Rounds of substitution in an antibody Fv against a winged helix-turn-helix protein

The target is a winged helix-turn-helix domain-containing protein from Clostridium, and the binder is an antibody Fv, a paired heavy-chain and light-chain variable domain.

Target sequence: MGQCERVLQYIKDFGSINPAQAFLDLGCYRLGARIYDLRHKHGYSIKKTTISAKNRYGEAVSYAEYRLEDNNAE

Starting binder, the first baseline: VH: QVQLLQGGAGLLKPSETLSLTCAVYGGSVSDYEWSWIRQPPGKGLEWIGEIYESEIARYNPSLESRISISVDTSKNQVFLRVRFVTAADTAVYFCSGMGTRPTGPPLGLIWGQGTMVTVSS VL: DIVMTQSPLSLPVTPGEPASISCRSSQSLVESPGMTYLVWYLQKPGQAPHLLIYLASIRESGVPGRFSGSGSGTDFTLKISRVEVEDVGVYYCMQDVEPSLTFGQGTKLEIK

A model of the two together, with the target as the first chain:
Amino acid sequence: MGQCERVLQYIKDFGSINPAQAFLDLGCYRLGARIYDLRHKHGYSIKKTTISAKNRYGEAVSYAEYRLEDNNAE
Amino acid sequence: QVQLLQGGAGLLKPSETLSLTCAVYGGSVSDYEWSWIRQPPGKGLEWIGEIYESEIARYNPSLESRISISVDTSKNQVFLRVRFVTAADTAVYFCSGMGTRPTGPPLGLIWGQGTMVTVSS
Amino acid sequence: DIVMTQSPLSLPVTPGEPASISCRSSQSLVESPGMTYLVWYLQKPGQAPHLLIYLASIRESGVPGRFSGSGSGTDFTLKISRVEVEDVGVYYCMQDVEPSLTFGQGTKLEIK
């Protein structure tokens, strides 16, 4: 199963994926590049959301989160 | 433990096709994203393109029309072809692997020894 | 494409002195905490480049502890706490966040 296929299945299984999850759970280092391929070579509608939060030390952090859009017929 | 051995012709005439190989030892070619990078004499590094999952290739837009990168999984090798070479293609050509292991750092750790390619007139 | 700009381009140093090399990207290289896609390579004379630092601050195995990477967003620094003669060569930063990989121009570190 290829990296794009694993990423897509992960999103289907868990609702979303972020770069840390892709790296740790799938061994996919360059999630952004795989999302690009899913969008442009395979035609999926994938929404990127930038999540803003605080880490356990109170420091502001941001990370990418990717989800399939429900209306992939856009 | 993974090692790369590069091969292919090093001296070309203008308009010929450059063909280079990168043989993978101690690992599977399928476990890596492969890049080709070149370095003209005395100059910096230029990314040529990549291939991952043995089939999905992407190329530097400035070279895209002339470049092909492929993998032969049965030979455990990566290939670069550059069509219609000119003197501007004179460079050392490197293959480099970046892995995607489930644990630990990425395997973008390995580089081939480089192949000097000279395009004469 | 993301443009990577290094400073300085030439860095003469005396052995035992610290050295610092800057790299700036035209766009943020951060995708999440701990996932800042900035890489440092050293190319020693006559050799292929070899990896020093990845994810901006993680030192590759076997790289001496005198090398450290820092920075986030668009501004990055490679530091050598005490330069040794074996550290001569050209240092490159590279981004691997975008599908197309791009390198800085290189910083040539030389012994005075």

Every structure and every change in binding described here was computed, not measured.

Round 1 makes one heavy-chain substitution, Y52M, in the second CDR loop (residues are counted straight along each chain). Model output for Y52M: unaltered binding to the target. In the baseline the model finds no dependable placement for Tyr52, so there are no starting contacts to compare. Met52 does get a placement, resting against Gln3 and Arg34 of the target. A flexible, greasy side chain can lie along the carbon chain of an arginine, but here that brings no predicted gain. The baseline stays as it was.

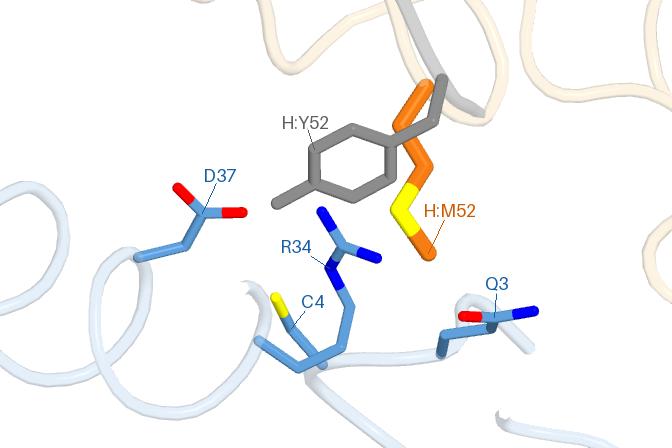
Heavy-chain Y52M, with the old side chain in gray, the new one in orange and target residues Gln3, Cys4, Arg34 and Asp37 in blue. In every panel, a dashed line is a polar contact in that particular model; the description keeps to bonds found in a majority of the models.

Round 2 combines heavy-chain E33P in the first CDR loop, heavy-chain R58K in the second, and light-chain L101K in the third. After these three substitutions, the binder is predicted to bind more loosely. None of the three positions has a trustworthy pose before or after, so the contacts do not explain the drop. The chemistry differs at each site: Pro33 gives up an acidic side chain and stiffens the backbone, Lys58 keeps the positive charge of Arg58, and Lys101 puts a charge where a greasy leucine was. The round cannot say which of them matters. The baseline is kept.

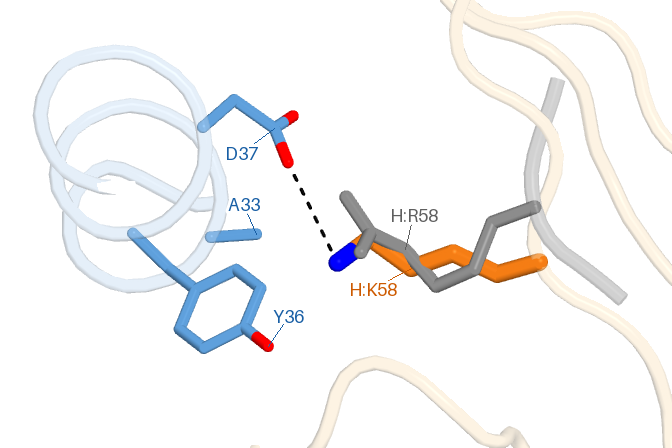
Heavy-chain R58K, drawn with target residues Ala33, Tyr36 and Asp37.

Round 3 stays in the first light-chain CDR loop with E31D, S32R and Y37L. When all three are applied, contact with the target should weaken. The model places none of these residues reliably in either version, so the cause stays open. E31D keeps the negative charge on a shorter side chain, S32R adds bulk and positive charge, and Y37L removes an aromatic ring and its hydroxyl. Any of these could contribute, and the baseline does not change.

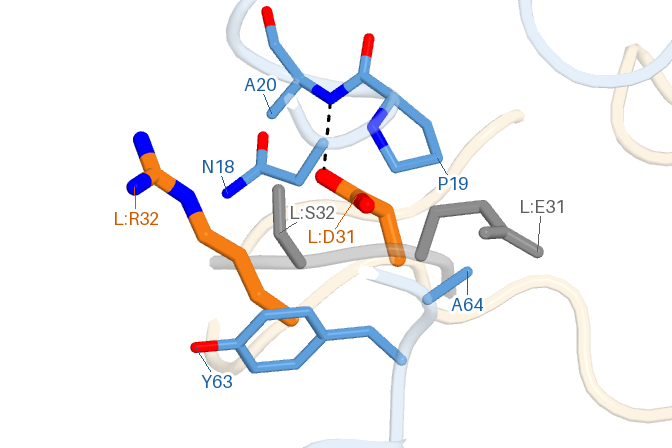
Light-chain E31D and S32R, with the old binder laid onto the new pose, beside target residues Asn18, Pro19, Ala20, Tyr63 and Ala64.

Round 4 pairs heavy-chain Y52D with light-chain S32I. Scored the paired variant; predicted verdict: inconsequential. Asp52 swaps an aromatic ring for a small negative charge, and Ile32 swaps a small polar side chain for a branched greasy one. Neither position has a dependable pose before or after. Two real effects could cancel, or neither could matter, and the contacts cannot tell these apart. The baseline carries on unchanged.

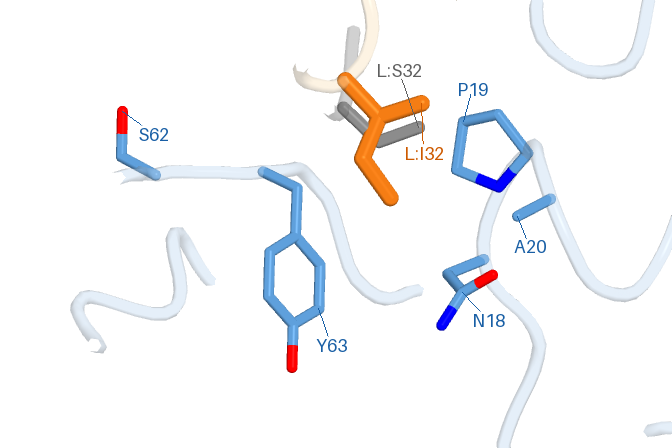
Light-chain S32I, drawn with target residues Asn18, Pro19, Ala20, Ser62 and Tyr63.

Round 5 brings together heavy-chain Y52W, heavy-chain T100G in the third CDR loop, and light-chain P99Y, also in a third CDR loop. What this variant is predicted to do to binding, relative to the baseline, is reduce it. Trp52 is larger than tyrosine and lacks its hydroxyl, Gly100 has no side chain and loosens the loop, and Tyr99 puts a bulky ring where a compact proline was. With no settled contacts on either side of the comparison, the loss cannot be pinned on one of them. The baseline holds.

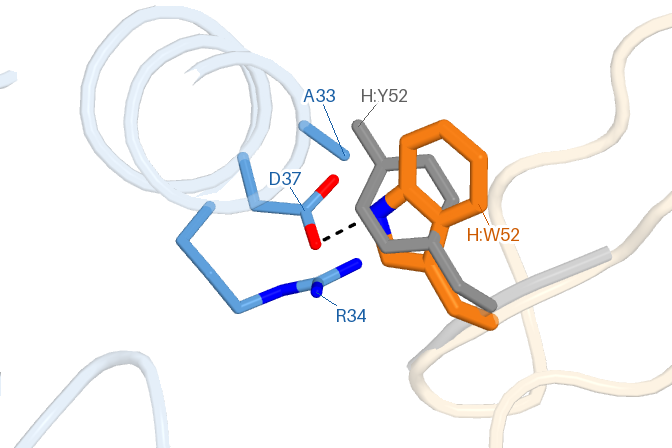
Heavy-chain Y52W, with the old binder laid onto the new pose, beside target residues Ala33, Arg34 and Asp37.

Round 6 tests light-chain P33L alone, in the first CDR loop. Model output for P33L: impaired binding to the target. No contact is reliably modelled for Pro33 or for Leu33, but as the only substitution it accounts for the predicted loss. Leucine is also greasy, so greasiness alone does not seem to be what the position needs. A plausible reason is that proline holds the loop in a shape that leucine lets go. Pro33 stays in the baseline.

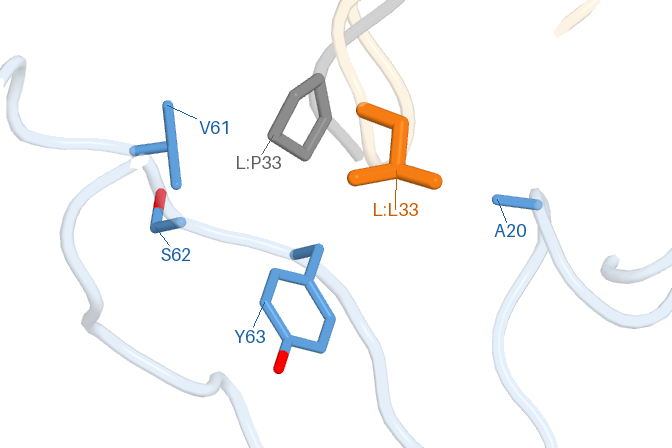
Light-chain P33L, drawn with target residues Ala20, Val61, Ser62 and Tyr63.

Round 7 tests heavy-chain E33G alone, in the first CDR loop. After E33G, the binder is expected to bind as before. The substitution strips an acidic side chain down to a hydrogen, yet the model places neither Glu33 nor Gly33 with any confidence. With no settled partner on either side of the comparison, the contacts cannot say why the loss of a charge makes no difference here. The baseline keeps Glu33.

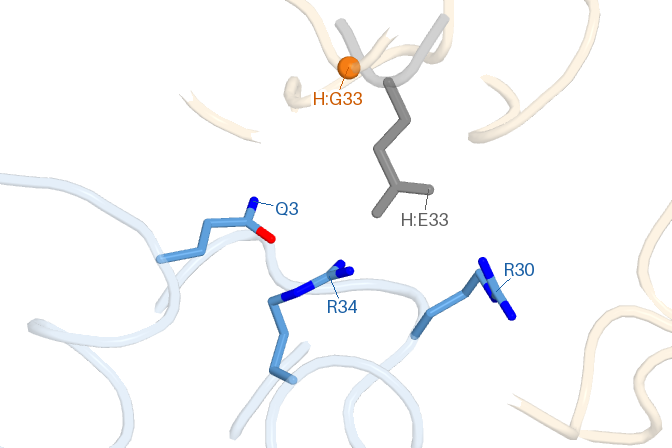
Heavy-chain E33G, drawn with target residues Gln3, Arg30 and Arg34.

Round 8 tests light-chain Y37D alone, at the far end of the first CDR loop. When Y37D is applied, contact with the target should weaken. Again there are no dependable contacts to compare. Aspartate takes away the aromatic ring and adds a negative charge, and the loss of the ring is the likelier trouble, since Y37L in round 3 also removed it and also fared worse, though in company. Tyr37 stays.

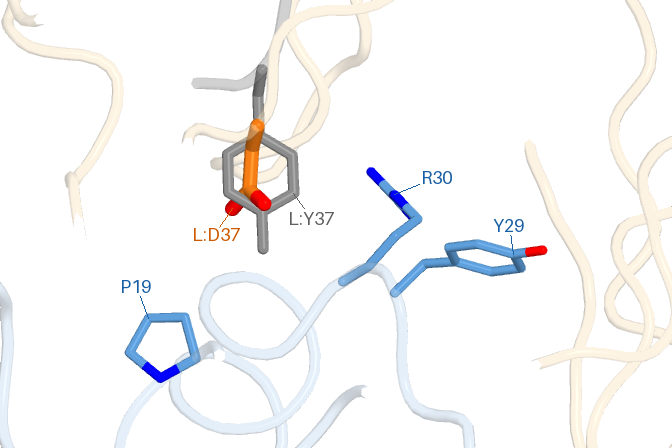
Light-chain Y37D, drawn with target residues Pro19, Tyr29 and Arg30.

Round 9 pairs two light-chain substitutions, S32Y in the first CDR loop and P99V in the third. Scored the paired variant; predicted verdict: beneficial. Both residues now have clear modelled contacts. Tyr32 lies against Asn18, Pro19, Ala20 and Tyr63 of the target, a mostly nonpolar patch that suits a broad aromatic ring. Val99 nestles against Ala33 and Tyr36, and its backbone hydrogen-bonds to Arg30. The two arrive together, so the gain belongs to the pair. Both are carried forward, and this design becomes the baseline.

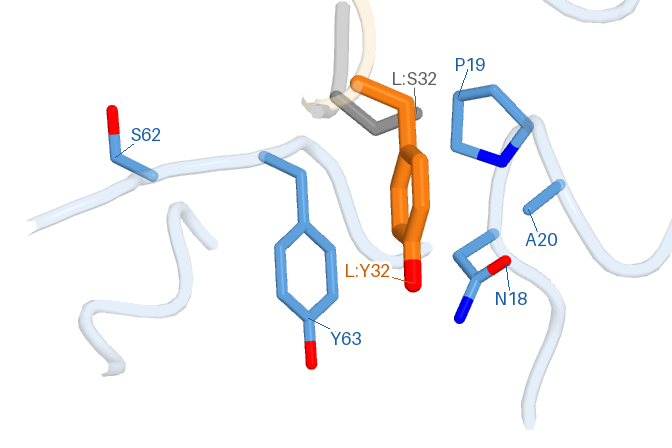
Light-chain S32Y, drawn with target residues Asn18, Pro19, Ala20, Ser62 and Tyr63.

Round 10 pairs heavy-chain T100R with light-chain V99F. What this variant is predicted to do to binding, relative to the new baseline, is reduce it. In the baseline, heavy-chain Thr100 rests on Gln3 of the target, and light-chain Val99 has the contacts just described. With Arg100 and Phe99 in place, neither position keeps a dependable pose. Both newcomers are much bulkier, which may crowd the interface, but the round does not separate them. The baseline stands.

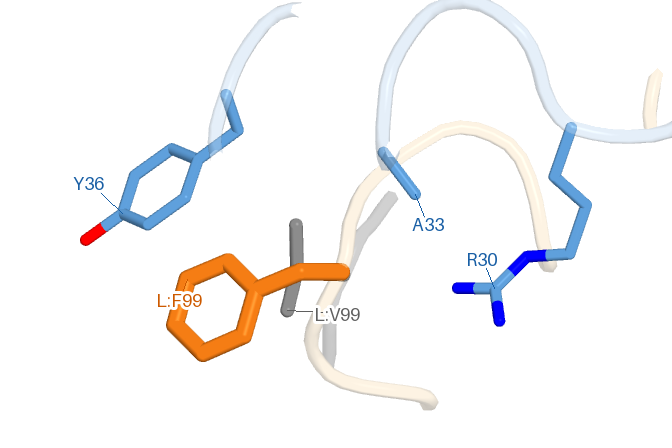
Light-chain V99F, drawn with target residues Arg30, Ala33 and Tyr36.

Round 11 pairs heavy-chain E33S with light-chain Y32V. Model output for the pair: severely impaired binding to the target. In the baseline, heavy-chain Glu33 forms salt bridges with Arg30 and Arg34 of the target, while light-chain Tyr32 covers Asn18, Pro19, Ala20 and Tyr63. Neither replacement is confidently placed. Serine cannot carry the charge and valine cannot supply the ring, so both losses are credible causes, in unknown shares. The baseline keeps Glu33 and Tyr32.

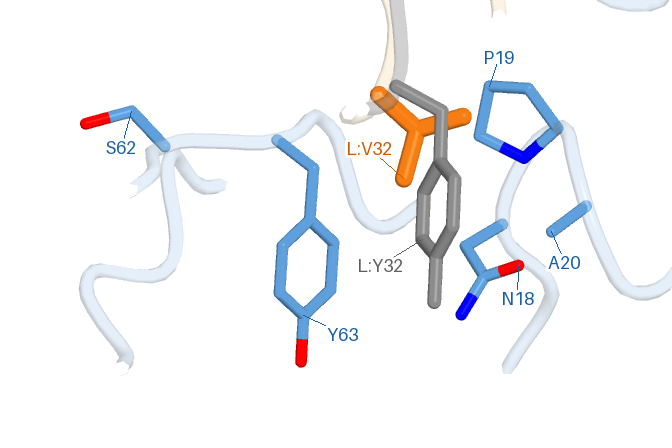
Light-chain Y32V, drawn with target residues Asn18, Pro19, Ala20, Ser62 and Tyr63.

Round 12 tests heavy-chain R58N alone, in the second CDR loop. After R58N, the binder is predicted to bind much more tightly. In the baseline, Arg58 forms a salt bridge with Asp37 of the target and lies against Tyr36, but it also sits close to Arg34, another positive charge. Asn58 hydrogen-bonds to Asp37 and Lys41 instead. Nearby, Glu33 gains a hydrogen bond to Gln3 and Tyr52 gains them to Arg34 and Asp37, while Tyr52 leaves Gln3 and Ile56 leaves Asp37. Relief from the repulsion with Arg34 probably helps. R58N is carried forward in the new baseline.

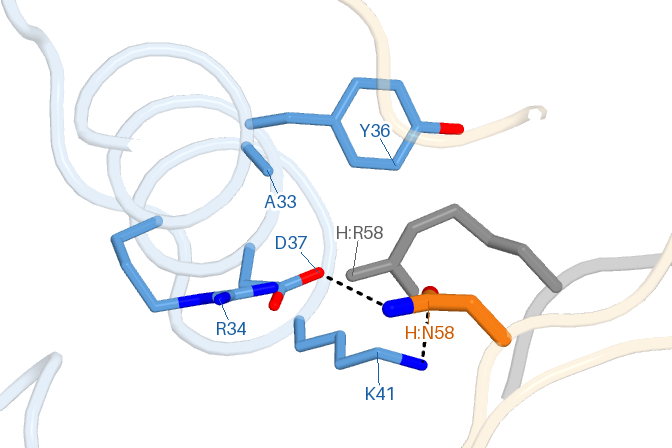
Heavy-chain R58N, drawn with target residues Ala33, Arg34, Tyr36, Asp37 and Lys41.

Round 13 pairs two light-chain substitutions, E31D in the first CDR loop and V97L in the third. When both are applied, contact with the target should persist unchanged. Glu31 touches Pro19, forms a salt bridge with Lys48, pairs backbone to backbone with Ala64 and hydrogen-bonds to Tyr66. The shorter Asp31 keeps all of these except the bond to Tyr66. At position 97, valine and leucine alike only graze Ala33. Keeping the negative charge opposite Lys48 likely explains why so little changes. The baseline stays.

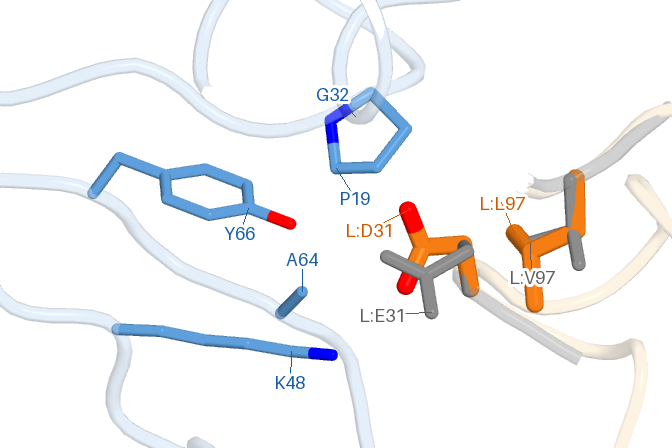
Light-chain E31D and V97L, drawn with target residues Pro19, Gly32, Lys48, Ala64 and Tyr66.

Round 14 pairs heavy-chain N58H with heavy-chain P105S in the third CDR loop. Scored the paired variant; predicted verdict: detrimental. His58 still hydrogen-bonds to Asp37 and now lies against it, but the bond to Lys41 is gone. Pro105 has no lasting contact with the target, and Ser105 gains only a faint one with Tyr29. The lost Lys41 bond is the clearest difference, though P105S may share the blame. Asn58 and Pro105 remain.

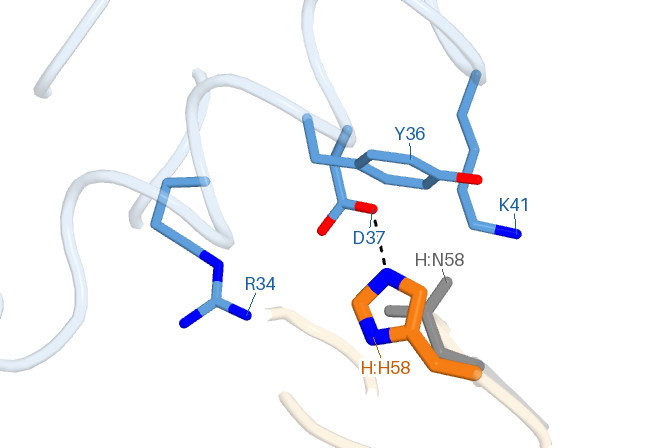
Heavy-chain N58H, drawn with target residues Arg34, Tyr36, Asp37 and Lys41.

Round 15 makes three neighboring heavy-chain substitutions in the second CDR loop, Y52T, E53D and S54E. What this variant is predicted to do to binding, relative to the baseline, is improve it. Thr52 keeps only packing against Arg34, losing Tyr52's hydrogen bonds to Arg34 and Asp37. Asp53 keeps Glu53's contacts with Gly2 and Gln3, including a bond to the Gln3 backbone, and adds a hydrogen bond to the Gln3 side chain and a salt bridge with Arg6. Glu54, where serine had no steady partner, reaches Gly2, Gln3 and Cys4 and bonds to the backbone of Cys4 and Glu5, despite sitting near Glu5's like charge. The new acidic contacts probably outweigh what Thr52 gives up, but the three are not separated. All are carried forward in the new baseline.

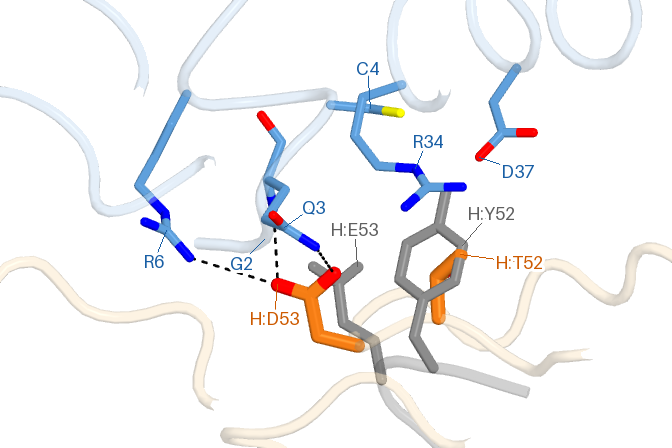
Heavy-chain E53D and Y52T, drawn with target residues Gly2, Gln3, Cys4, Arg6, Arg34 and Asp37.

Round 16 combines heavy-chain E50D and N58M with light-chain P33F. Model output for the trio: severely impaired binding to the target. In the baseline, Glu50 forms salt bridges with Arg30 and Arg34, Asn58 hydrogen-bonds to Asp37 and Lys41, and light-chain Pro33 lies against Val61 and Tyr63. All three replacements lose a dependable pose. Asp50 keeps the charge but is shorter, Met58 cannot replace Asn58's side-chain hydrogen bonds, and Phe33 is far bulkier than proline. The shares are unknown, and the baseline stays in place.

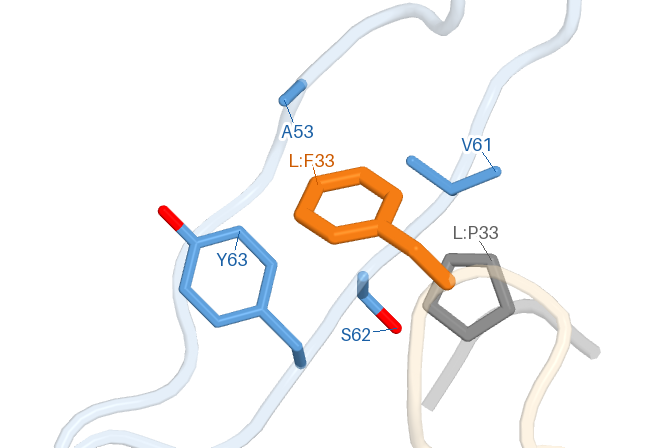
Light-chain P33F, drawn with target residues Ala53, Val61, Ser62 and Tyr63.

The best design overall is therefore the one from round 15, carrying light-chain S32Y and P99V and heavy-chain R58N, Y52T, E53D and S54E. It is predicted to bind far better than the starting design.

Final binder: VH: QVQLLQGGAGLLKPSETLSLTCAVYGGSVSDYEWSWIRQPPGKGLEWIGEITDEEIANYNPSLESRISISVDTSKNQVFLRVRFVTAADTAVYFCSGMGTRPTGPPLGLIWGQGTMVTVSS VL: DIVMTQSPLSLPVTPGEPASISCRSSQSLVEYPGMTYLVWYLQKPGQAPHLLIYLASIRESGVPGRFSGSGSGTDFTLKISRVEVEDVGVYYCMQDVEVSLTFGQGTKLEIK

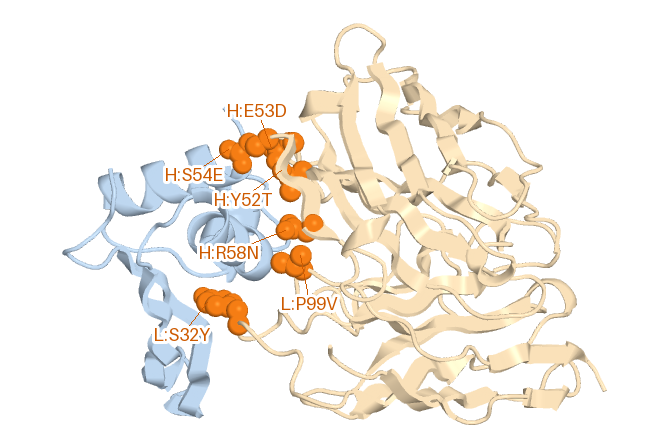
The whole final complex, with the target in pale blue, the binder in pale orange and the side chains that differ from the start as orange spheres.

On these predictions, the target favors acidic side chains from the heavy chain. Glu33 and Glu50 face Arg30 and Arg34, Asp53 faces Arg6, and Glu54 reaches the backbone of Cys4 and Glu5. Losing Glu33 makes no predicted difference while the pose is undefined, but goes with a large predicted loss, alongside Y32V, once it is defined. Position 58 favors a neutral, hydrogen-bonding asparagine between Asp37 and Lys41. Arginine is clearly worse there in the model, and lysine, histidine and methionine all appear only in weaker combinations. Position 52 looks fairly tolerant, since methionine alone changes nothing and threonine sits in the best design, though tryptophan appears only in a losing trio.

From the light chain, the predictions favor an aromatic Tyr32 over Asn18, Pro19, Ala20 and Tyr63, a proline at 33, where leucine alone already hurts, and Tyr37, which meets Tyr29. They also favor an acid at 31 opposite Lys48 and a compact Val99 beside Ala33 and Tyr36. The things to avoid are added positive charge near Arg34, bulky replacements at light-chain 33 and 99, and the loss of the ring at 32 or 37. Several of these cautions rest on substitutions made together, so they are best retested one at a time.